Edits to a minibinder against a Micromonospora beta/gamma crystallin

Target sequence: MGAALSTAAALAVATPASAASNYIYNATNLGLGVIHVQDGNYTHGNYDVILPAGRKTTDFWPTAAGYYIGPGYCGYEWTLTGGSWLLTNDNVAPGKHFIPTTRTIQVRVERC

Starting minibinder sequence: SLEEFIEKIRAKFEEFKEKVSSMSKEEMLEALKEILSELFPEEEEKPLKDFFVEMFKVIMLGEEDDYFFEDMTPQQKLEYFGSNMLYILKSQQ

This is the structural model for those sequences.
């Protein structure tokens, strides 16, 4: 029983080197709703899973398509460009936000 | 098979749901860790178990996310945690 499931767990740990990988990093102290694929079907209506604070989507997905900010919150988005984090939006509104799978971002969410 | 594993997870979480309202936060966390050790017994599975523990703390233990968890009972939060966990496991296949 555990052997077959060990393979699945090892894959969650062992696949960082796939070509064209991106990630979303949750730089806030709150959970962040994240979206696996932009296909209009999201497990919790507006997102697929919760990404814990300080975690990256590469902990469980090779790519991610977006994130969700709930009502009453605002976001800041940085994009990884040439090895540096550049602020690309300092007023991310509530709702779903999508990125291409070639873009790696970090997101901070706070009450506003 | 994956389906058999998913059903095992569901059975464990149904048992957990029956008791969760009477548990302290510490008891909830220990119950989860026991379940995860049964589901993921191998040493190389520790990073995944640690991730699910962190997710559980966010969802169940009130580590701050007001817009996800308004007015949820402990049973509803546990169901919500389970659906997050299962999505991740299924999406890795």
């Amino acid at each position: 029983m555990g052997a077959a499931l060990s393979t699945a767990a090892a894959l969650a740990v062992a696949t960082p080197a796939s070509a064209a990988s991106n990630y979303i990093y949750n730089a806030t102290n709150l959970g962040l709703g994240v979206i696996h694929v932009q296909d209009g079907n999201y497990t919790h209506g507006n997102y697929d899973v919760i990404l814990p604070a300080g975690r990256k989507t590469t902990d469980f997905w090779p790519t991610a398509a977006g994130y969700y900010i709930g009502p009453g919150y605002c976001g800041y988005e940085w994009t990884l460009t040439g090895g540096s984090w550049l602020l690309t939006n300092d007023n991310v509104a509530p709702g779903k936000h999508f990125i291409p799978t070639t873009r790696t971002i970090q997101v901070r969410v706070e009450r506003c | 098979s994956l389906e058999e594993f998913i059903e095992k997870i569901r059975a464990k979480f149904e048992e957990f749901k029956e008791k969760v309202s009477s548990m302290s936060k510490e008891e909830m966390l220990e119950a989860l860790k026991e379940i995860l050790s049964e589901l993921f017994p191998e040493e190389e599975e520790k990073p995944l178990k640690d991730f699910f523990v962190e997710m559980f703390k966010v969802i169940m233990l009130g580590e701050e996310d007001d817009y996800f968890f308004e007015d949820m009972t402990p049973q509803q939060k546990l169901e919500y945690f389970g659906s997050n966990m299962l999505y991740i496991l299924k999406s890795q296949q």

All structures here are predicted, and every outcome is computed from their interfaces rather than measured.

Trial 1. In the starting design, the first template, binder Ser83 changes to His and Tyr87 to Arg. Predicted binding is far weaker, and the template stays. Ser83 hydrogen-bonds to target His44, while Tyr87 bonds to His36 and lies against Asp48, Val49 and Trp61. Losing that aromatic ring may be costly, but the variant has no reliable placement to inspect.

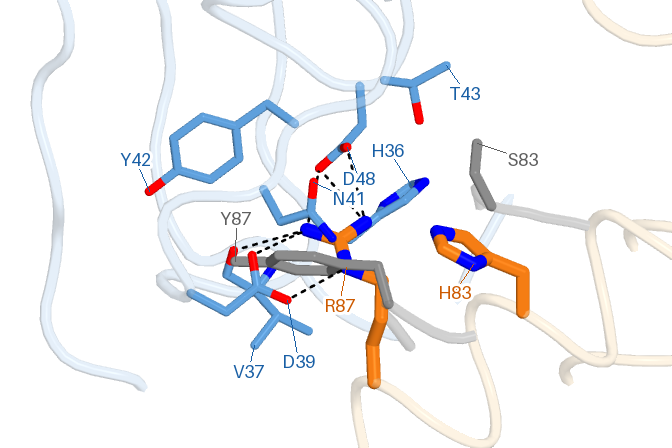
Tyr87 to Arg and Ser83 to His near target His36, Thr43 and Asp48, with old side chains gray, new ones orange and target residues blue. In every panel, a dashed line is a polar contact in that particular model; the discussion ignores those that don't recur across predictions.

Trial 2. Changing Glu45 to Gln and Phe51 to Val, in the binder's third helix, has a strongly negative predicted effect. In the template, Glu45 touches target Ala9, and Phe51 spans Pro52, Arg55, Asp59 and Phe60. Valine is probably too small to cover that patch, although the variant's position is uncertain.

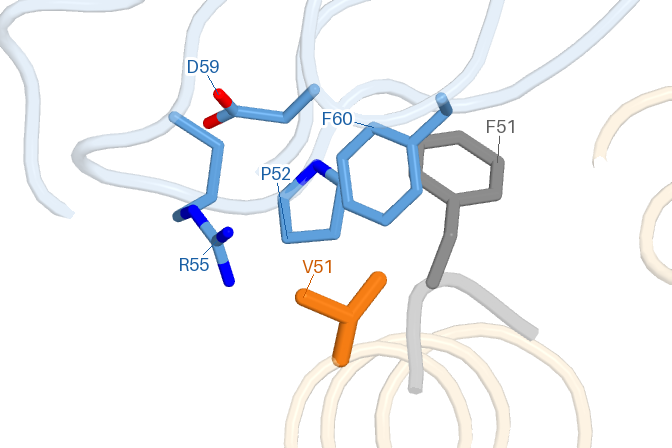
Phe51 to Val beside target Pro52, Arg55, Asp59 and Phe60.

Trial 3. With Asn84 to Ala and Ile88 to Val in the binder's fourth helix, the design ranks far worse. No dependable complex emerges. Alanine cannot reproduce the hydrogen bonds from Asn84 to target His44 and the Ile50 backbone, and valine offers less surface to Val49 and Phe60. Either loss could matter.

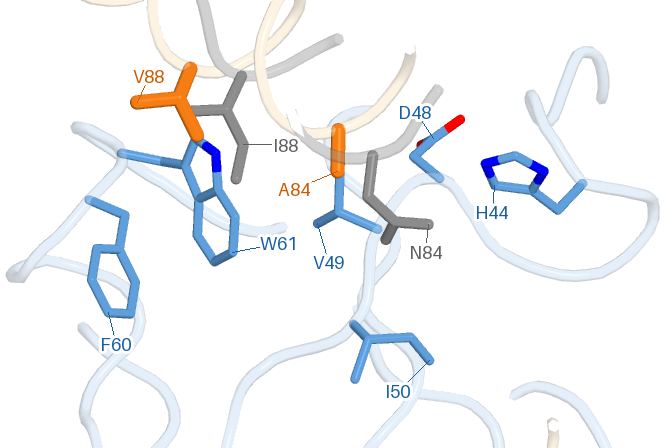
Asn84 to Ala and Ile88 to Val near target His44, Val49, Ile50 and Phe60.

Trial 4. Binder Pro47 to Gln with Phe51 to Arg is predicted to destabilize the complex greatly. Pro47 has no lasting target contact, whereas arginine at 51 would replace a ring with a positive charge near target Arg55. Repulsion is plausible, but the variant cannot be placed with confidence.

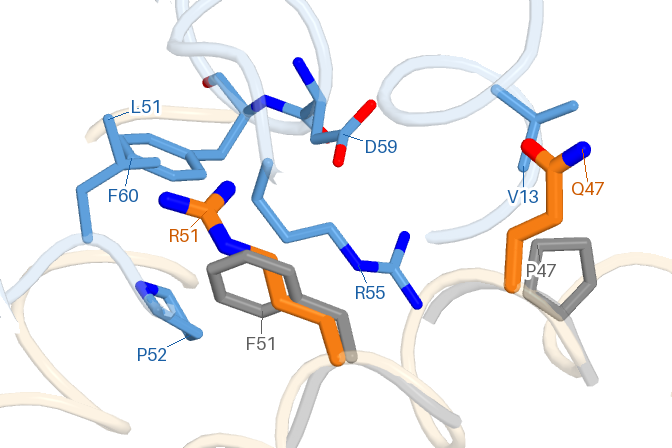
Phe51 to Arg and Pro47 to Gln, overlaid on the template's pose, near target Pro52, Arg55 and Phe60.

Trial 5. Binder Phe68 becomes Tyr and Ser91 becomes Thr. The modelled interface improves, and this design becomes the template. Tyr68, in a loop, keeps the ring's contacts with target Gly31, Leu32, Gly33, Tyr47 and Ile50 and adds a hydrogen bond to the Gly33 backbone. Thr91 preserves the bond to target Trp61 and also touches His36. Both small additions may help.

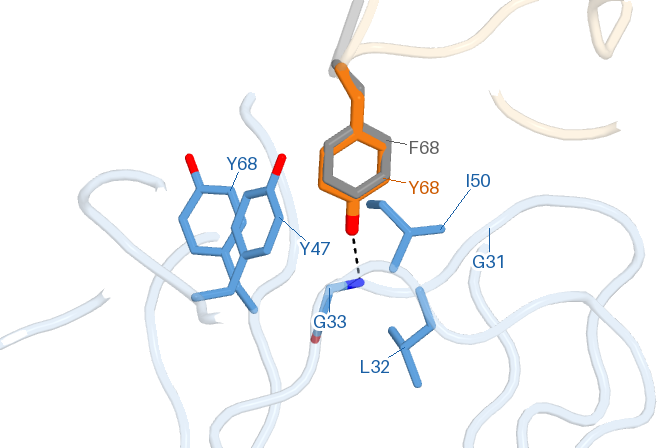
Phe68 to Tyr among target Gly31, Leu32, Gly33, Tyr47 and Ile50.

Trial 6. The binder receives Phe51 to Tyr, Met55 to Gln and Asp66 to Asn, and predicted binding is much weaker. Met55 only grazes target Ile50 and Pro52, as Asp66 does Tyr73. Added polarity at 51 and 55 may suit the surface around Pro52 poorly, but there is no trustworthy structure to confirm it.

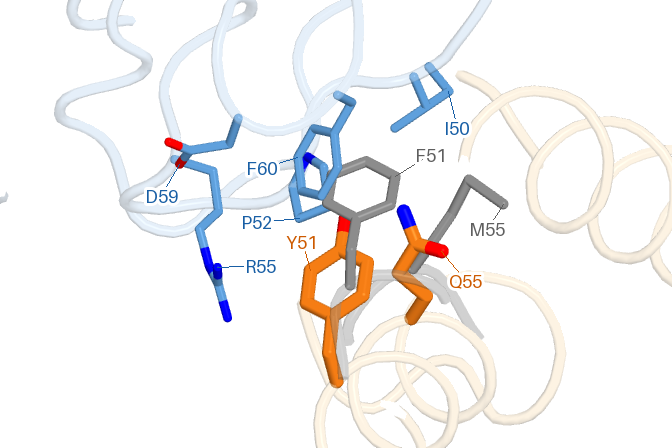
Phe51 to Tyr and Met55 to Gln near target Ile50, Pro52 and Phe60.

Trial 7. Binder Glu44 to Asp, Phe51 to Tyr and Glu54 to Pro together rank far worse. Position 44 stays off the interface. Tyr51 retains the ring's contacts and bonds to the target's Ile50 backbone, so it can fit here. Pro54 gives up the salt bridge to target Arg55 and may distort its helix, making it the likelier cause.

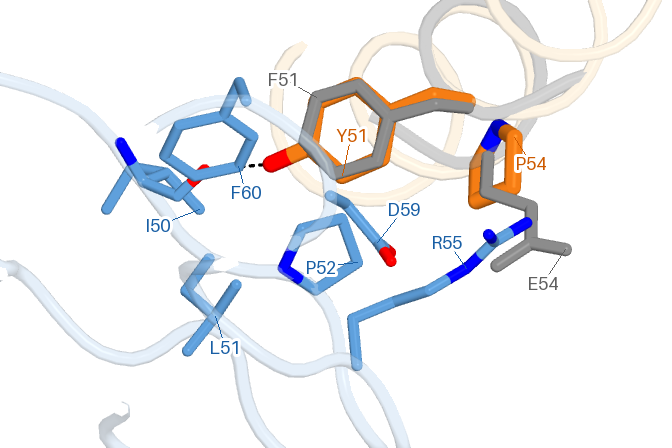
Phe51 to Tyr and Glu54 to Pro beside target Ile50, Pro52 and Arg55.

Trial 8. Changing binder Asp65 to Gly and Gln92 to Ala leaves the ranking essentially unchanged, and the template stays. Position 65 loses a salt bridge to target Arg111 and just brushes Leu30, while position 92 trades Phe60 for Leu11. The salt bridge seems dispensable, or is offset by new contacts between binder Tyr68 and the target's own Tyr68.

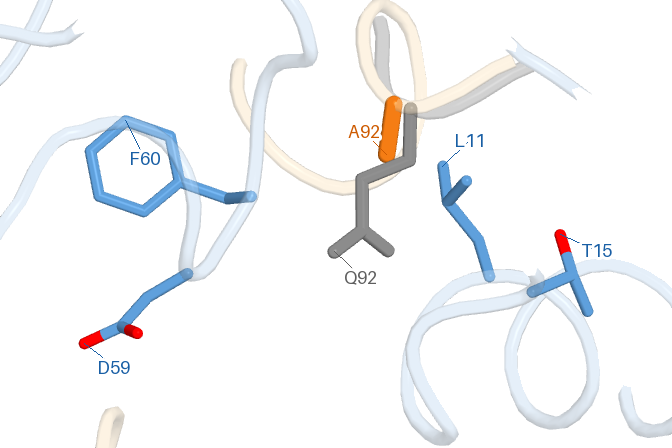
Gln92 to Ala near target Leu11 and Phe60.

Trial 9. With binder Glu45 to Ile and Gln93 to Leu, the modelled interface deteriorates. Ile45 gains contact with target Ala8 and Ala12, and Leu93, like the glutamine, finds no regular partner. Binder Glu54 meanwhile loses its salt bridge to target Arg55, which may outweigh the extra hydrophobic contact.

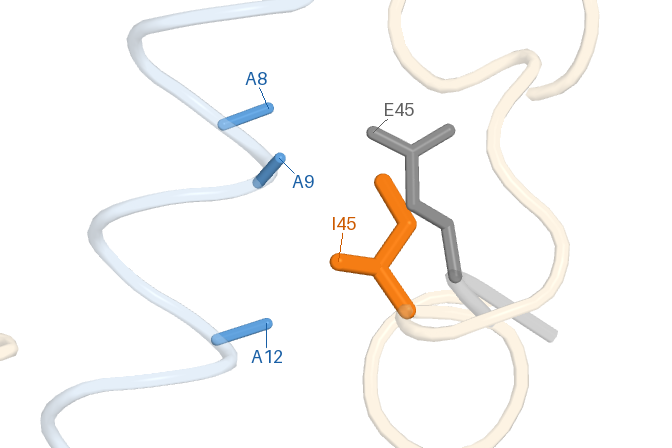
Glu45 to Ile beside target Ala8, Ala9 and Ala12.

Trial 10. Binder Glu54 to Asp with Tyr67 to Gln is predicted to stabilize the complex greatly, and both edits enter the template. Asp54 keeps the contacts with target Pro52 and Arg55. Tyr67 lay along target Tyr68, Ile69, Gly70 and Tyr73; Gln67 still touches Tyr73 and hydrogen-bonds to the backbones of Gly31 and Gly70. The binder shifts, bringing its Ile59 against target Ile50. An amide suits exposed backbone, so Gln67 is the likelier contributor, though it is not tested alone.

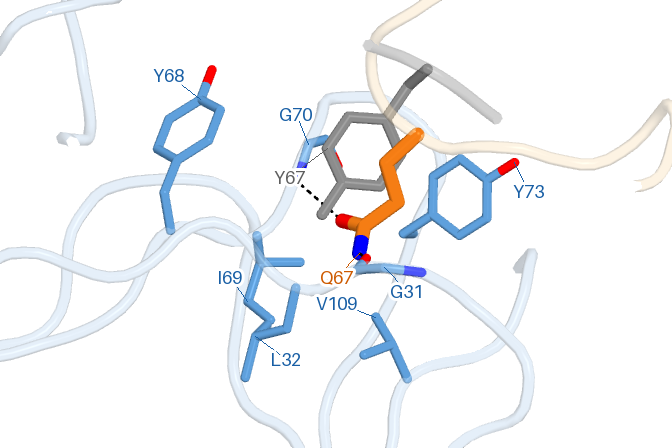
Tyr67 to Gln near target Gly31, Gly70 and Tyr73.

Trial 11. Binder Glu64 changes to Pro, Asp65 to Gly and Asn84 to Gln. The predicted effect is positive, and all are carried forward. Pro64 rests on target Asn29, where glutamate had no stable contact. Gly65 exchanges bonds with target Tyr73 and Arg111 for backbone pairing with Asn29 and Gly31. Gln84 keeps asparagine's hydrogen bonds and adds packing on target His44. Since Gly65 brings no net gain in trial 8, any benefit may depend on Pro64 or the shifted pose.

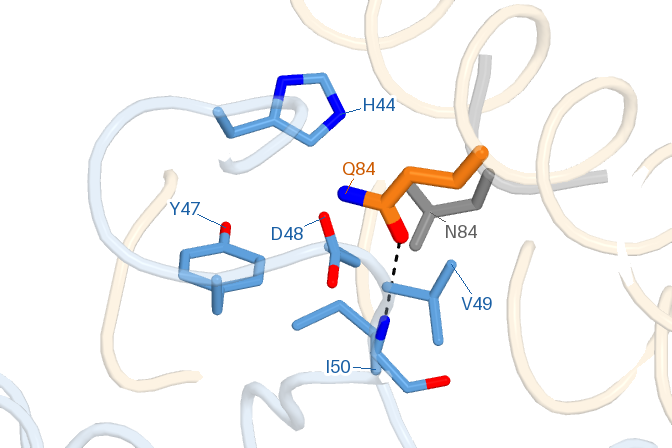
Asn84 to Gln beside target His44, Val49 and Ile50.

Trial 12. After binder Asp54 to Phe, Phe69 to Leu and Gln84 to Asn, predicted binding is far weaker. The variant has no well-defined placement. Phe54 cannot form the salt bridge to target Arg55, and Leu69 removes a ring from Ile50. Asn84 serves in earlier templates, so its return is a less likely explanation.

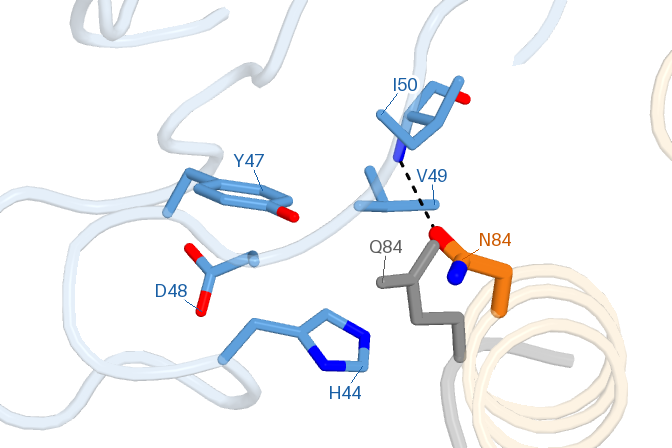
Gln84 to Asn near target His44, Val49 and Ile50.

Trial 13. Binder Glu45 to Gly with Phe51 to Asn ranks far worse. Glu45 has no persistent target contact, though glycine may loosen its helix. Small, polar asparagine probably cannot replace the ring against target Pro52, Arg55 and Phe60. The predicted arrangement is too uncertain to separate these effects.

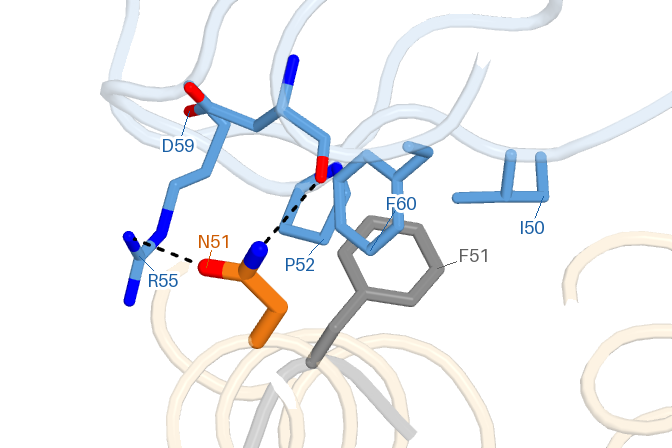
Phe51 to Asn beside target Pro52, Arg55 and Phe60.

Trial 14. The binder's fourth helix takes Tyr80 to Leu, Gln84 to Ile and Thr91 to Lys, and the modelled interface deteriorates sharply. Leu80 still touches target His44. Ile84 packs on target His44, Val49 and Ile50 without glutamine's hydrogen bonds, and Lys91 stays on His36 but loses the bond to Trp61. Packing alone appears insufficient along this face.

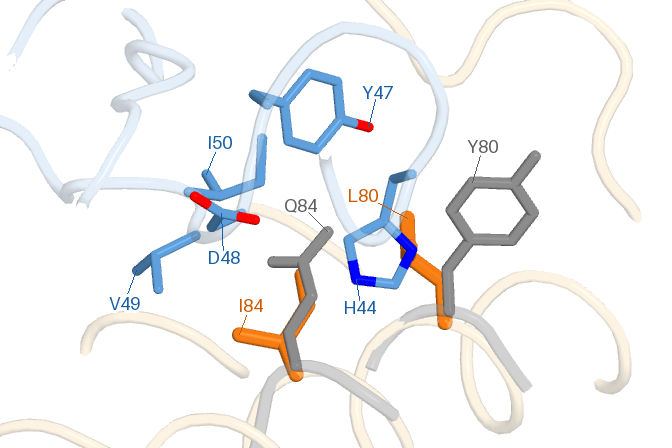
Gln84 to Ile and Tyr80 to Leu near target His44, Tyr47, Val49 and Ile50.

Trial 15. Binder Asp54 to Glu, Phe69 to Tyr and Gln92 to Ala give stronger predicted binding, and the variant becomes the template. Glu54 keeps the salt bridge to target Arg55, and Ala92 still meets Phe60. Tyr69 remains on target Ile50, reaches His44 and hydrogen-bonds to Tyr47. Its hydroxyl is a plausible source of the gain, although the edits are not separated.

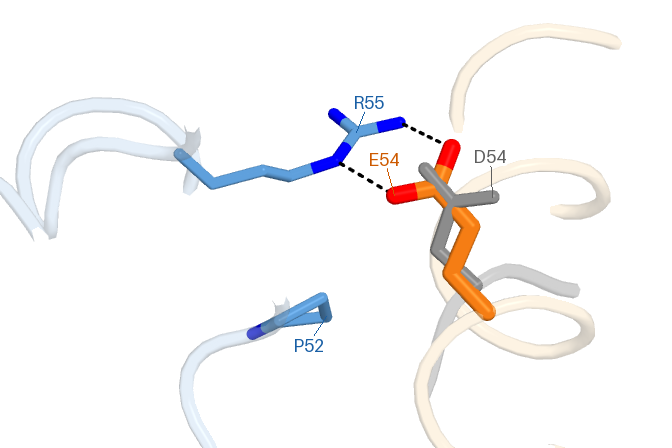
Asp54 to Glu beside target Pro52 and Arg55.

Trial 16. Binder Asp50 to Pro, Val58 to Pro and Tyr68 to Phe have a strongly negative predicted effect, so the template stays. Position 50 loses a marginal contact with target Arg55, and position 58 leaves Gly31 and Ile50. Phe68 still packs but no longer bonds to the backbones of target Gly33 and Tyr68. The prolines may also disrupt the binder's third helix.

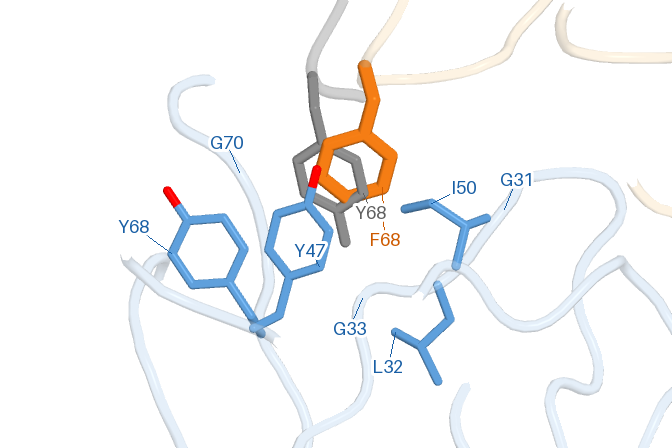
Tyr68 to Phe among target Gly33, Tyr47, Ile50 and Tyr68.

The best design comes from trial 15 and ranks far better than the start, with a confidently predicted interface. It carries Pro64, Gly65, Gln67, Tyr68, Tyr69, Gln84, Thr91 and Ala92, with position 54 back at Glu.

Final sequence: SLEEFIEKIRAKFEEFKEKVSSMSKEEMLEALKEILSELFPEEEEKPLKDFFVEMFKVIMLGEPGDQYYEDMTPQQKLEYFGSQMLYILKTAQ

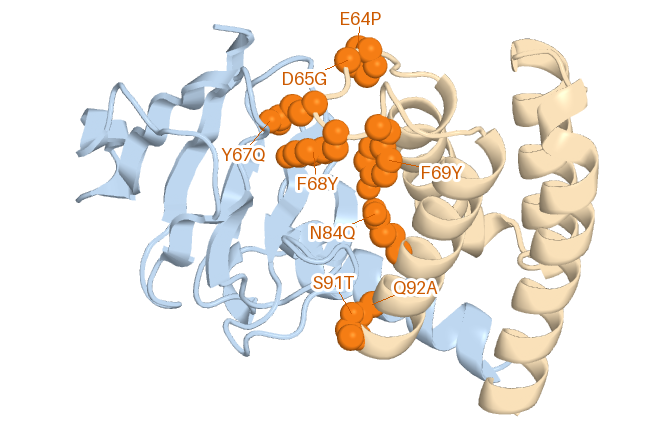
The final complex, with the target pale blue, the binder pale orange and side chains that differ from the start as orange spheres.

The predictions favor hydrophobic packing combined with well-placed hydrogen bonds, though edits made in groups leave individual contributions uncertain. In the binder's third helix, they favor Phe51 against target Pro52, Arg55 and Phe60, Asp or Glu at 54 for Arg55, and nonpolar residues at 55, 58 and 59 around Ile50. In the loop, Pro64, Gly65 and Gln67 fit the target's surface at Asn29, Gly31 and Gly70, while tyrosines at 68 and 69 cover Ile50 and bond to Gly33 and Tyr47. In the fourth helix, they favor an amide at 84 for the target's Ile50 backbone, Tyr87 for His36 and Trp61, Ile88 on Val49, and a small hydroxyl side chain at 91 for Trp61. They disfavor designs that replace Phe51, remove the acid at 54, introduce proline into the third helix or strip the hydrogen-bonding groups from 84 and 91.